# Designing a minibinder against a Streptomyces PEP-utilising enzyme domain

How can a small protein hold a surface where oily side chains, charged groups and polar backbone lie side by side? Covering the oily parts releases water, but any polar group buried along the way needs a new partner. That was the problem posed by our target, the PEP-utilising enzyme C-terminal domain-containing protein from Streptomyces sp. ISL-100.

Target sequence: MSLPFINDERELDQVFDALAVEHPDAWGVFVETPAAVDRLPQMLGRGISAVNVGTKDLVQFILAADRLNRDAAHFYDTQHASVLGALERVVRTGSAHGVRAKVFSLAQDLDCYRAVLPADTEYMICAHELTQCTDDSPPEEP

Starting binder, 86 residues: MSSLEKFNISGASFVEFDGEPSFEVELIDEDGNRLYFILNLNEVENVDKDGLLEKVREEFSKVIDDEEILDEKIDQLREILDKIMN

Modelled complex:
């Protein structure tokens, strides 16, 4: 079971306490924010066994892009150098802790990602990831 | 040729993904590299062999231009579905 939108080890601890988790090694995280990229070593230190990169959300946070808003969707660039750097950092951090990260990818990005990431990187291609969302739902107001 | 064209379908199963019923397809290339394609079953109009094959073909066609390669992928998946859905 992998937890979405966990930014750091403190949030992970809070969820584990709330759910009374006894076996952290049955759990993983989705890395979907720059904070989670930075704090991944500390989260891995809690004994989780899975790392998944929620690439669509990660791209949006790195580039301040909104793939669900047609006026802002052109900033959404899954092959941007800063995105590639973040993906590589996650995969290599996972490997250093004995965890093989799984990268969520658009099918058209697979060649690009395979060229820069370690050869044994695993990929998940969701149907939703193959089709960019064109929903007109407004951003949630802060 | 897209990278997806170089992968052959090696397995398929019904799984739970993100709390929702899903269909997962495993693919492997000649070097043993793996990737997964996952489909939320709530987004499939008809969840039977033909409906799953049609949806997977629709999604793969967005990145695979060669119709003969598409046909090969769908035939690979059909053989697996015949085994797991009987």
């Amino acid at each position: 079971m992998s937890l979405p939108f966990i930014n750091d080890e403190r949030e992970l601890d809070q969820v584990f306490d709330a759910l009374a988790v006894e076996h952290p090694d049955a759990w993983g995280v989705f890395v979907e924010t720059p904070a989670a990229v930075d704090r991944l070593p500390q989260m891995l230190g809690r004994g989780i066994s899975a790392v998944n990169v929620g690439t669509k959300d990660l791209v949006q946070f790195i580039l301040a892009a909104d793939r669900l808003n047609r006026d802002a969707a052109h900033f959404y660039d899954t092959q941007h150098a800063s995105v590639l750097g973040a993906l590589e950092r996650v995969v290599r951090t996972g490997s250093a802790h004995g965890v093989r990260a799984k990268v969520f990818s658009l099918a058209q990005d697979l060649d690009c990602y395979r060229a820069v990431l370690p050869a044994d990187t695993e990929y998940m291609i969701c149907a939703h990831e193959l089709t960019q969302c064109t929903d007109d739902s407004p951003p949630e107001e802060p | 040729m897209s990278s997806l064209e170089k992968f052959n379908i090696s397995g398929a199963s019904f799984v739970e993904f993100d709390g929702e019923p899903s269909f997962e397809v495993e693919l492997i290339d000649e070097d043993g590299n793996r990737l997964y394609f996952i489909l939320n079953l709530n987004e499939v109009e008809n969840v039977d062999k033909d409906g799953l094959l049609e949806k997977v073909r629709e999604e793969f066609s967005k990145v695979i231009d060669d119709e003969e390669i598409l046909d090969e992928k769908i035939d690979q998946l059909r053989e697996i579905l015949d085994k797991i859905m009987n």

Every structure and binding outcome here was computed, and none was measured. In the starting model, the binder's third strand paired with the target's backbone at Tyr123, Ile125 and Ala127, flanked by contacts from its other strands, its N-terminal loop and its first helix. A script made each candidate by mutating the best binder so far, which I'll call the baseline. All mutations were in the binder.

1. We began with Arg34Ala, Leu35Phe and Ile38Phe in the third strand, plus Glu59Gln in the helix. Arg34 had sat near target Arg100, Leu35 against Tyr123, Ile38 against Met124 and Cys126, and Glu59 against Ala127. The mutant was predicted to bind less avidly than the baseline. No reliable pose emerged, so contacts could not identify the culprit.

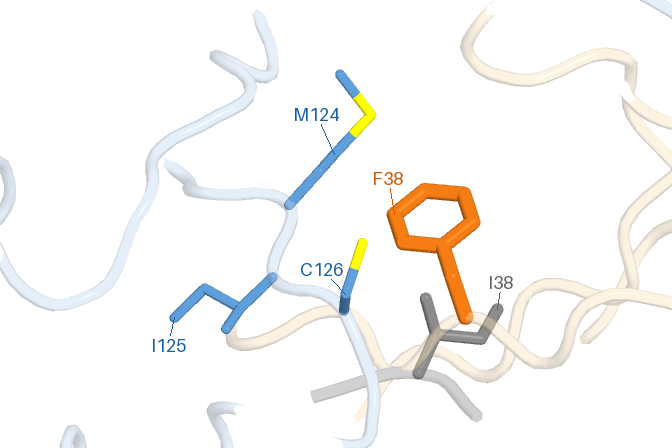
Ile38Phe is shown near target Met124, Ile125 and Cys126, with the old side chain gray, the new one orange and target residues blue. Here and below, any dashes link polar atoms that lie close in one sampled model; the text follows the consensus of the predictions, so the two can differ.

2. Leu39Arg replaced a third-strand leucine that had grazed target Ala127. Its predicted effect on binding, judged against the baseline, was a reduction. The binder could not be placed with confidence; perhaps a long, charged side chain was unwelcome beside that small nonpolar residue.

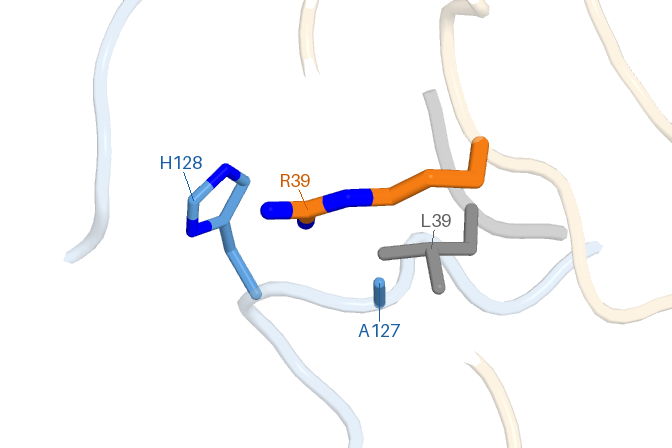
Leu39Arg is shown beside target Ala127 and His128.

3. Ile38Val shortened the side chain resting on target Met124 and Cys126. The modeled complex suggested essentially unchanged binding, and the baseline kept isoleucine. Valine preserved that packing and the backbone hydrogen bonds, while binder Val63 gained contact with target Gln108. Apparently the missing methyl group mattered little.

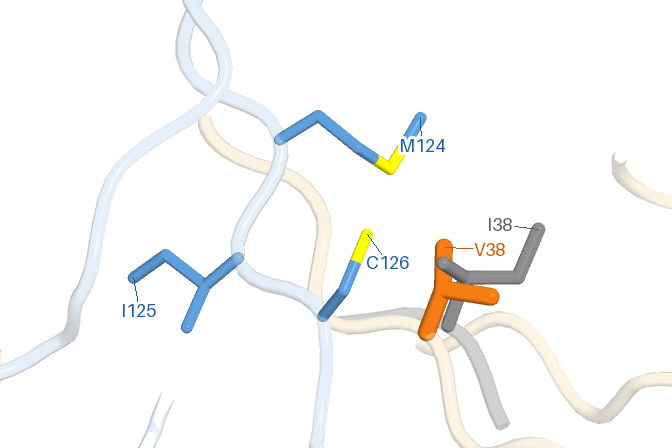
Ile38Val appears with target Met124, Ile125 and Cys126.

4. Ser3His took us to the N-terminal loop, where serine had touched target Leu110 and hydrogen-bonded to Asp111. The mutant was expected to bind less avidly than the baseline. Its placement was uncertain, but a ring may have been too bulky so close to the target helix.

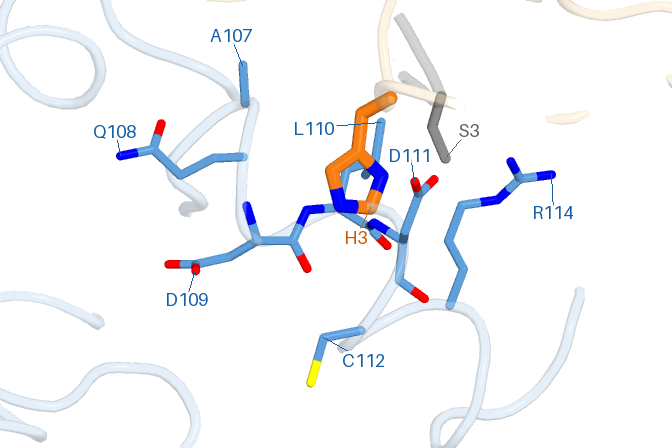
Ser3His is laid onto the earlier design's pose, near target Ala107, Leu110, Asp111 and Arg114.

5. Tyr36Phe removed the hydroxyl from a third-strand ring lying against target Lys102, Glu122 and Met124. The computed effect on binding was an improvement, and this became the baseline. Phenylalanine kept those contacts and the strand pairing, while binder Leu35 reached target Leu110. Possibly the hydroxyl had been shedding water without gaining a good hydrogen bond in return.

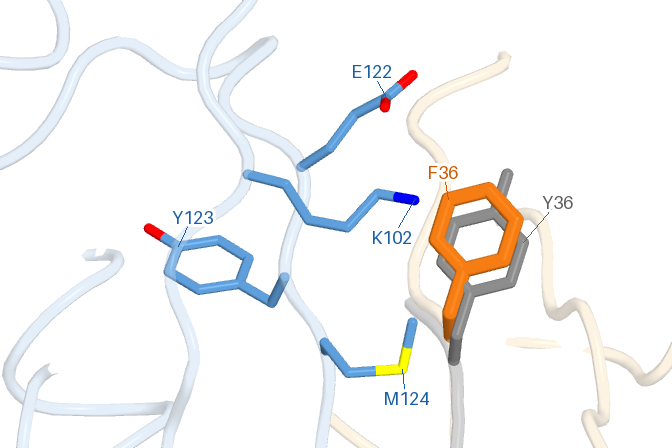
Tyr36Phe is shown among target Lys102, Glu122, Tyr123 and Met124.

6. Leu4Met changed a loop residue that had brushed target Leu110, and Phe36Trp enlarged the ring beside target Lys102, Glu122 and Met124. Modeling suggested that the pair greatly loosened binding. No dependable pose was found. Tryptophan may have crowded the paired strands, although its effect was not isolated.

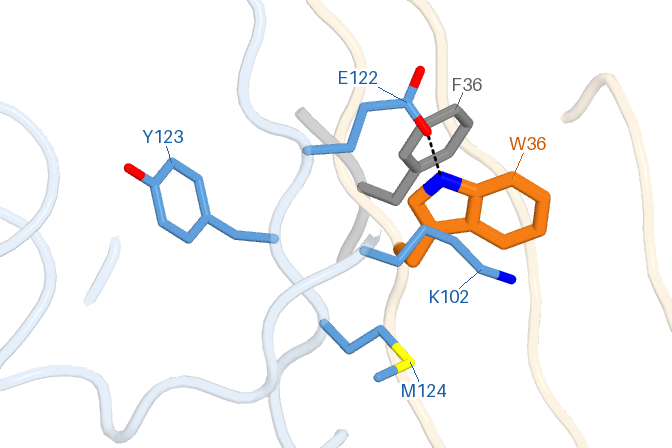
Phe36Trp is shown among target Lys102, Glu122, Tyr123 and Met124.

7. Leu4Arg altered the same leucine near target Leu110, while Asp29Glu lengthened the second-strand residue salt-bridged to target Arg114. This mutant was predicted to bind far less avidly than the baseline. Without a trustworthy pose, we could only guess: arginine might have repelled Arg114, or glutamate might have misaligned the salt bridge.

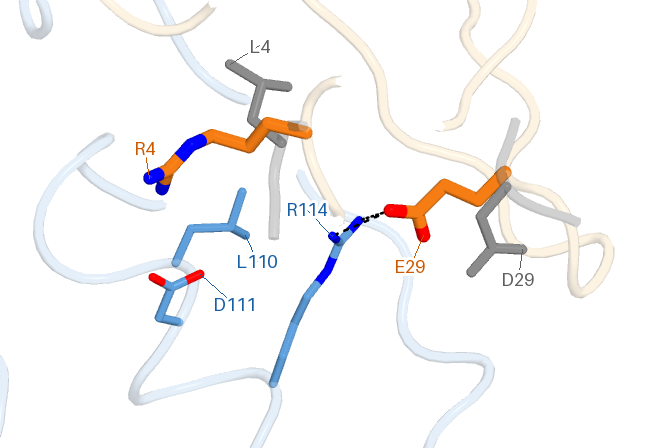
Asp29Glu and Leu4Arg appear with target Leu110, Asp111 and Arg114.

8. This candidate combined Arg34Lys, Phe36Tyr, Asp48Ser and Lys55Met. Arg34 had formed a salt bridge with target Glu122 near Arg100, and Phe36 had met Lys102, Glu122 and Met124. Loop residue Asp48 had no steady partner, and helix residue Lys55 had grazed target His128. The predicted effect was neutral, so the baseline stood. Lys34 made only glancing contacts, Tyr36 no longer lay against Glu122, and neither Ser48 nor Met55 engaged the target. Opposing effects may have cancelled.

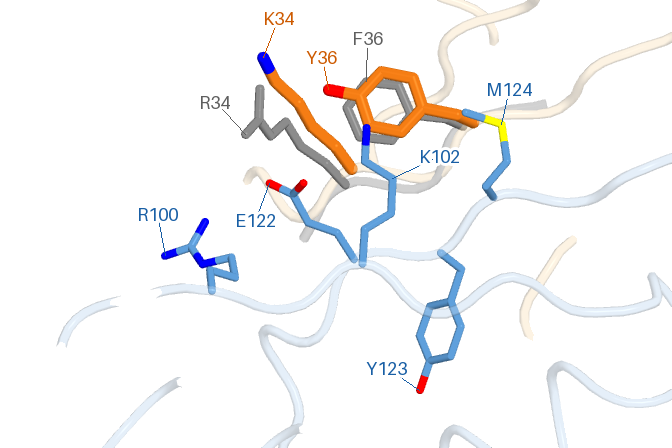
Phe36Tyr and Arg34Lys appear with target Arg100, Lys102, Glu122 and Met124.

9. Next came Ser3Ala, Phe36His, Asn40Pro and Glu43Gln. Ser3 had hydrogen-bonded to target Asp111 and Arg114, and Phe36 had rested on Lys102, Glu122 and Met124. Strand residue Asn40 had lacked a stable contact, while loop residue Glu43 had brushed target Leu130. The modeled complex suggested tighter binding, and all four entered the baseline. His36 hydrogen-bonded to Glu122 while still covering Met124, Ala3 nestled against target Leu110 and Asp111, and Pro40 and Gln43 skimmed Ala127. Binder Asn33 also gained hydrogen bonds to the target backbone at Asp120 and Thr121. A polar ring plausibly suited its mixed surroundings, but no single mutation could take the credit.

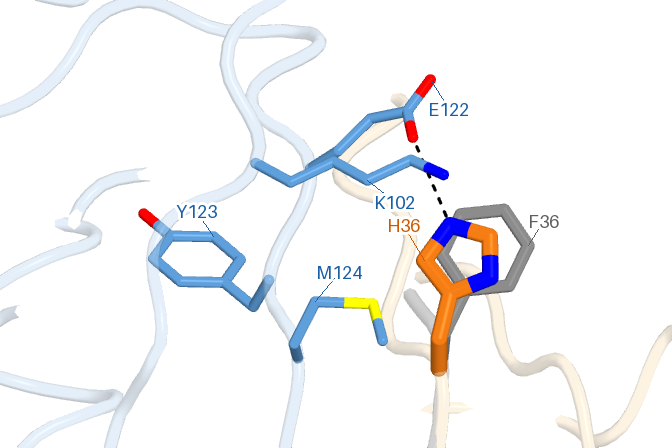
Phe36His is shown among target Lys102, Glu122, Tyr123 and Met124.

10. Asp31Glu, Arg34Pro, Gln43Asn and Glu59Arg followed. Loop residue Asp31 had made a backbone hydrogen bond with target Asp120, as Arg34 had with Thr121 and Tyr123. Gln43 and Glu59 had both lightly touched target Ala127. The mutant was expected to bind far less avidly than the baseline. Arg59 gained a hydrogen bond and packing at Ala127, but Glu31 and Asn43 disengaged, and position 34 lost its backbone bonds. Proline has no amide hydrogen to donate, so broken strand pairing was a likely contributor.

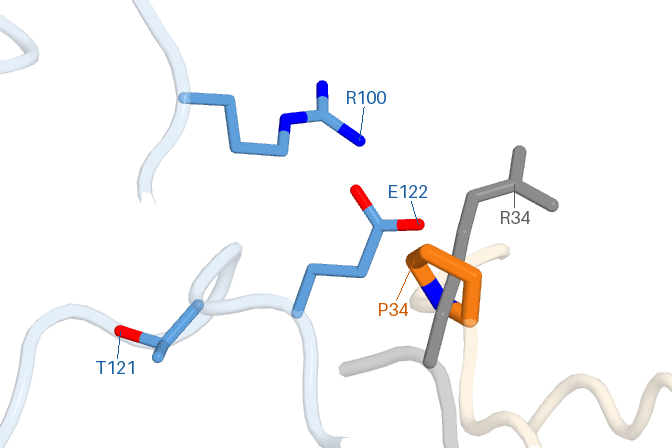
Arg34Pro appears beside target Arg100, Thr121 and Glu122.

11. Arg34Lys and Glu59Tyr revisited two of those positions. Arg34 had lain against target Glu122, near the like charge of Arg100, and Glu59 had only skimmed target Ala127 and Leu130. The computed effect on binding was an improvement, and both mutations joined the baseline. Lys34 kept the backbone pairing without the close approach to Arg100, while Tyr59 settled onto Ala127 and Leu130. Less repulsion, better nonpolar coverage or both could have helped.

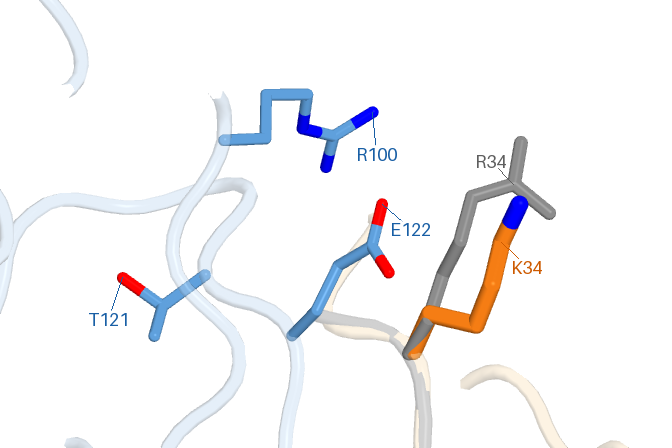
Arg34Lys appears beside target Arg100, Thr121 and Glu122.

12. This candidate carried Asp29Tyr, Ile38Thr, Leu39Asn and Tyr59Met. Asp29 had paired with target Arg114, Ile38 had covered Met124, and Leu39 and Tyr59 had shared Ala127. Modeling suggested much looser binding than the baseline's, with no convincing placement. Removing a salt bridge while making two oily strand residues polar probably weakened several anchors at once.

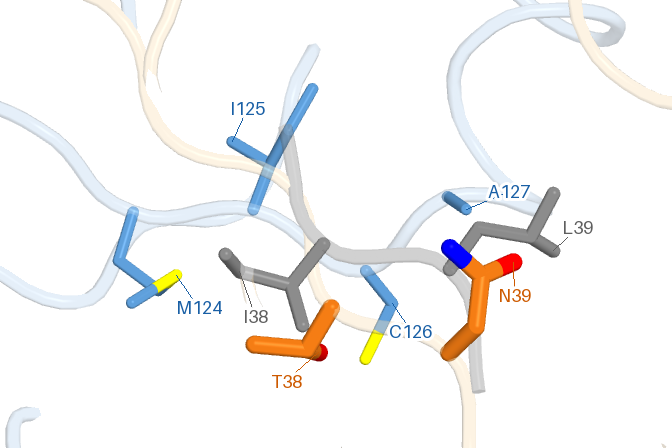
Ile38Thr and Leu39Asn are shown with target Met124 through Ala127.

13. Lys6Gln, Phe7His, Phe37Met and Tyr59Phe came together. In the loop, Lys6 had bridged to target Asp111 and Phe7 had leaned on Arg114. Strand residue Phe37 had covered target Ile125 and Ala127, and Tyr59 had covered Ala127 and Leu130. The mutant was predicted to bind far less avidly. Gln6 and His7 scarcely reached Arg114, and Met37 lost Ile125, although Phe59 added target Ala107 and Ile125. The loop and strand losses may have outweighed that broader packing.

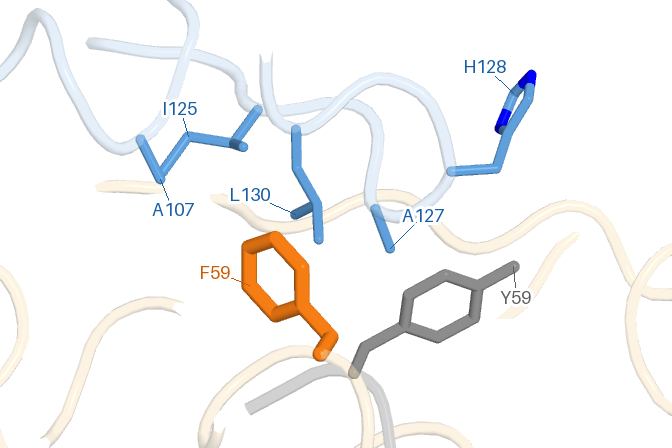
Tyr59Phe is shown with target Ala107, Ile125, Ala127 and Leu130.

14. Ala3Ser, Lys6Gly, Phe7Tyr and Tyr59Glu changed the loop's contacts with target Leu110, Asp111 and Arg114, and the helix's with Ala127 and Leu130. The predicted effect on binding was a large reduction. Ser3 and Tyr7 made hydrogen bonds to target Ala107 and Arg114, respectively, but Gly6 lost the salt bridge, Glu59 lost Leu130, and the binder's bonds to target Thr121 disappeared. The new hydrogen bonds apparently could not compensate.

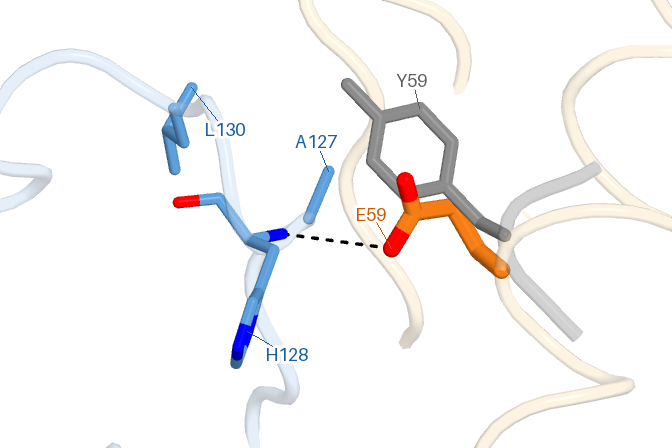
Tyr59Glu appears with target Ala127, His128 and Leu130.

15. Tyr59Ile, on its own, replaced the ring lying over target Ala127 and Leu130. The modeled complex suggested that this greatly loosened binding. Isoleucine only grazed Ala127, and binder Phe17 lost target Met124, though Ile38 gained Cys126. A short, branched side chain probably lacked the reach to cover this patch from the helix.

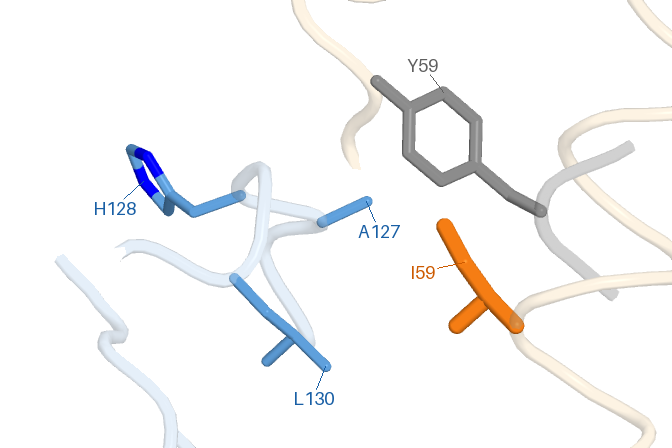
Tyr59Ile appears with target Ala127, His128 and Leu130.

16. Val63Tyr enlarged a helix residue seated against target Ala107 and Leu130. The mutant was expected to bind far less avidly than the baseline. Tyrosine kept both partners, but contacts elsewhere rearranged, and binder Lys6 lost its salt bridge to target Asp111. The extra bulk may have nudged the binder out of its close fit.

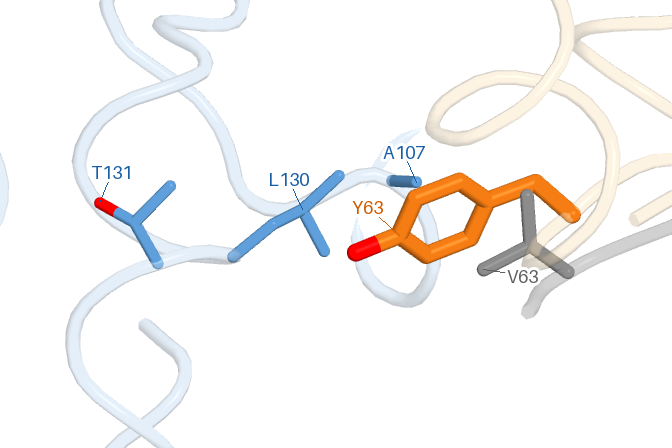
Val63Tyr is shown near target Ala107, Leu130 and Thr131.

17. Ala3Gly accompanied the third-strand mutations Gly32Ala, Leu35Tyr and Phe37Asn. Ala3 had touched target Leu110, Gly32 had brushed Asp120, and Leu35 and Phe37 together had covered Tyr123, Ile125 and Ala127. The computed effect on binding was a large reduction. The pose was unresolved, but adding polar groups over that nonpolar stretch was a plausible cause.

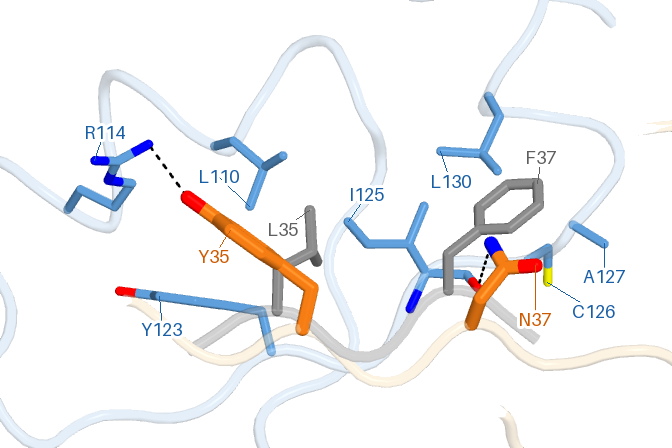
Leu35Tyr and Phe37Asn appear with target Leu110, Tyr123, Ile125 and Ala127.

18. Leu39Phe and Val63Phe put rings where leucine had met target Ala127 and valine had met Ala107 and Leu130. The modeled complex suggested looser binding than the baseline's. Phe39 kept Ala127, but Phe63 lost Leu130 and the pose shifted. Binder Met1 and Ser2 engaged the target helix, while Ala3 lost its packing and Lys6 its salt bridge. Again, added bulk seemed to displace distant contacts.

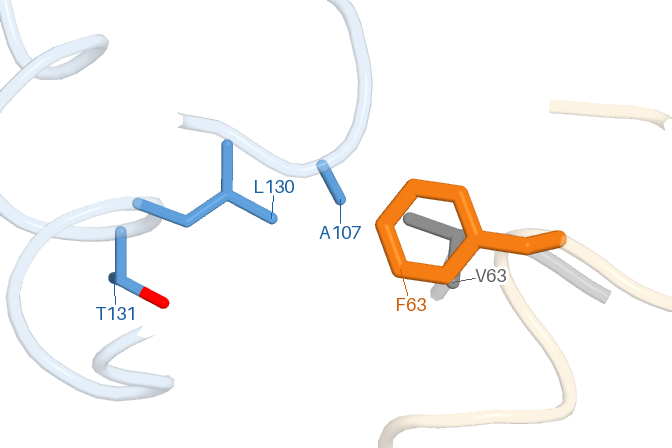
Val63Phe is shown near target Ala107, Leu130 and Thr131.

The best design overall was candidate 11, predicted to bind far better than the start. It carried Ser3Ala, Arg34Lys, Tyr36His, Asn40Pro, Glu43Gln and Glu59Tyr.

Final sequence: MSALEKFNISGASFVEFDGEPSFEVELIDEDGNKLHFILPLNQVENVDKDGLLEKVREYFSKVIDDEEILDEKIDQLREILDKIMN

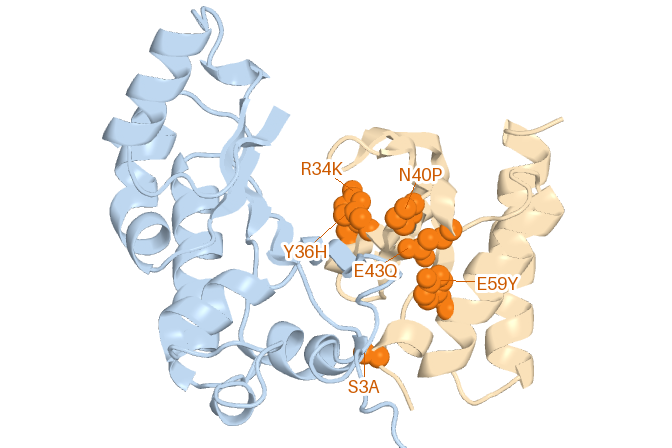
The final complex is shown with the target pale blue, the binder pale orange and side chains that differ from the start as orange spheres.

So what did this target want? The predictions favored a binder strand paired through positions 34, 36 and 38 with the target backbone from Thr121 to Ala127. Nonpolar side chains at binder positions 35, 37, 38 and 39 covered that stretch, supported by Phe17, with valine tolerated at 38. The preferred design placed lysine at 34 and histidine at 36 beside target Glu122, although both arrived with other mutations.

Around the strand, the predictions favored tyrosine at binder position 59 over target Ala127 and Leu130, a compact valine at 63, and a small residue at 3. Binder Lys6 and Asp29 supplied opposite charges for target Asp111 and Arg114, with binder Phe7 resting on that arginine.

Single mutations argued against histidine at 3, arginine at 39, isoleucine at 59 and tyrosine at 63. Less directly, combined mutations argued against proline at 34, tryptophan at 36, polar replacements for the strand's oily residues, and changes that sacrificed either salt bridge.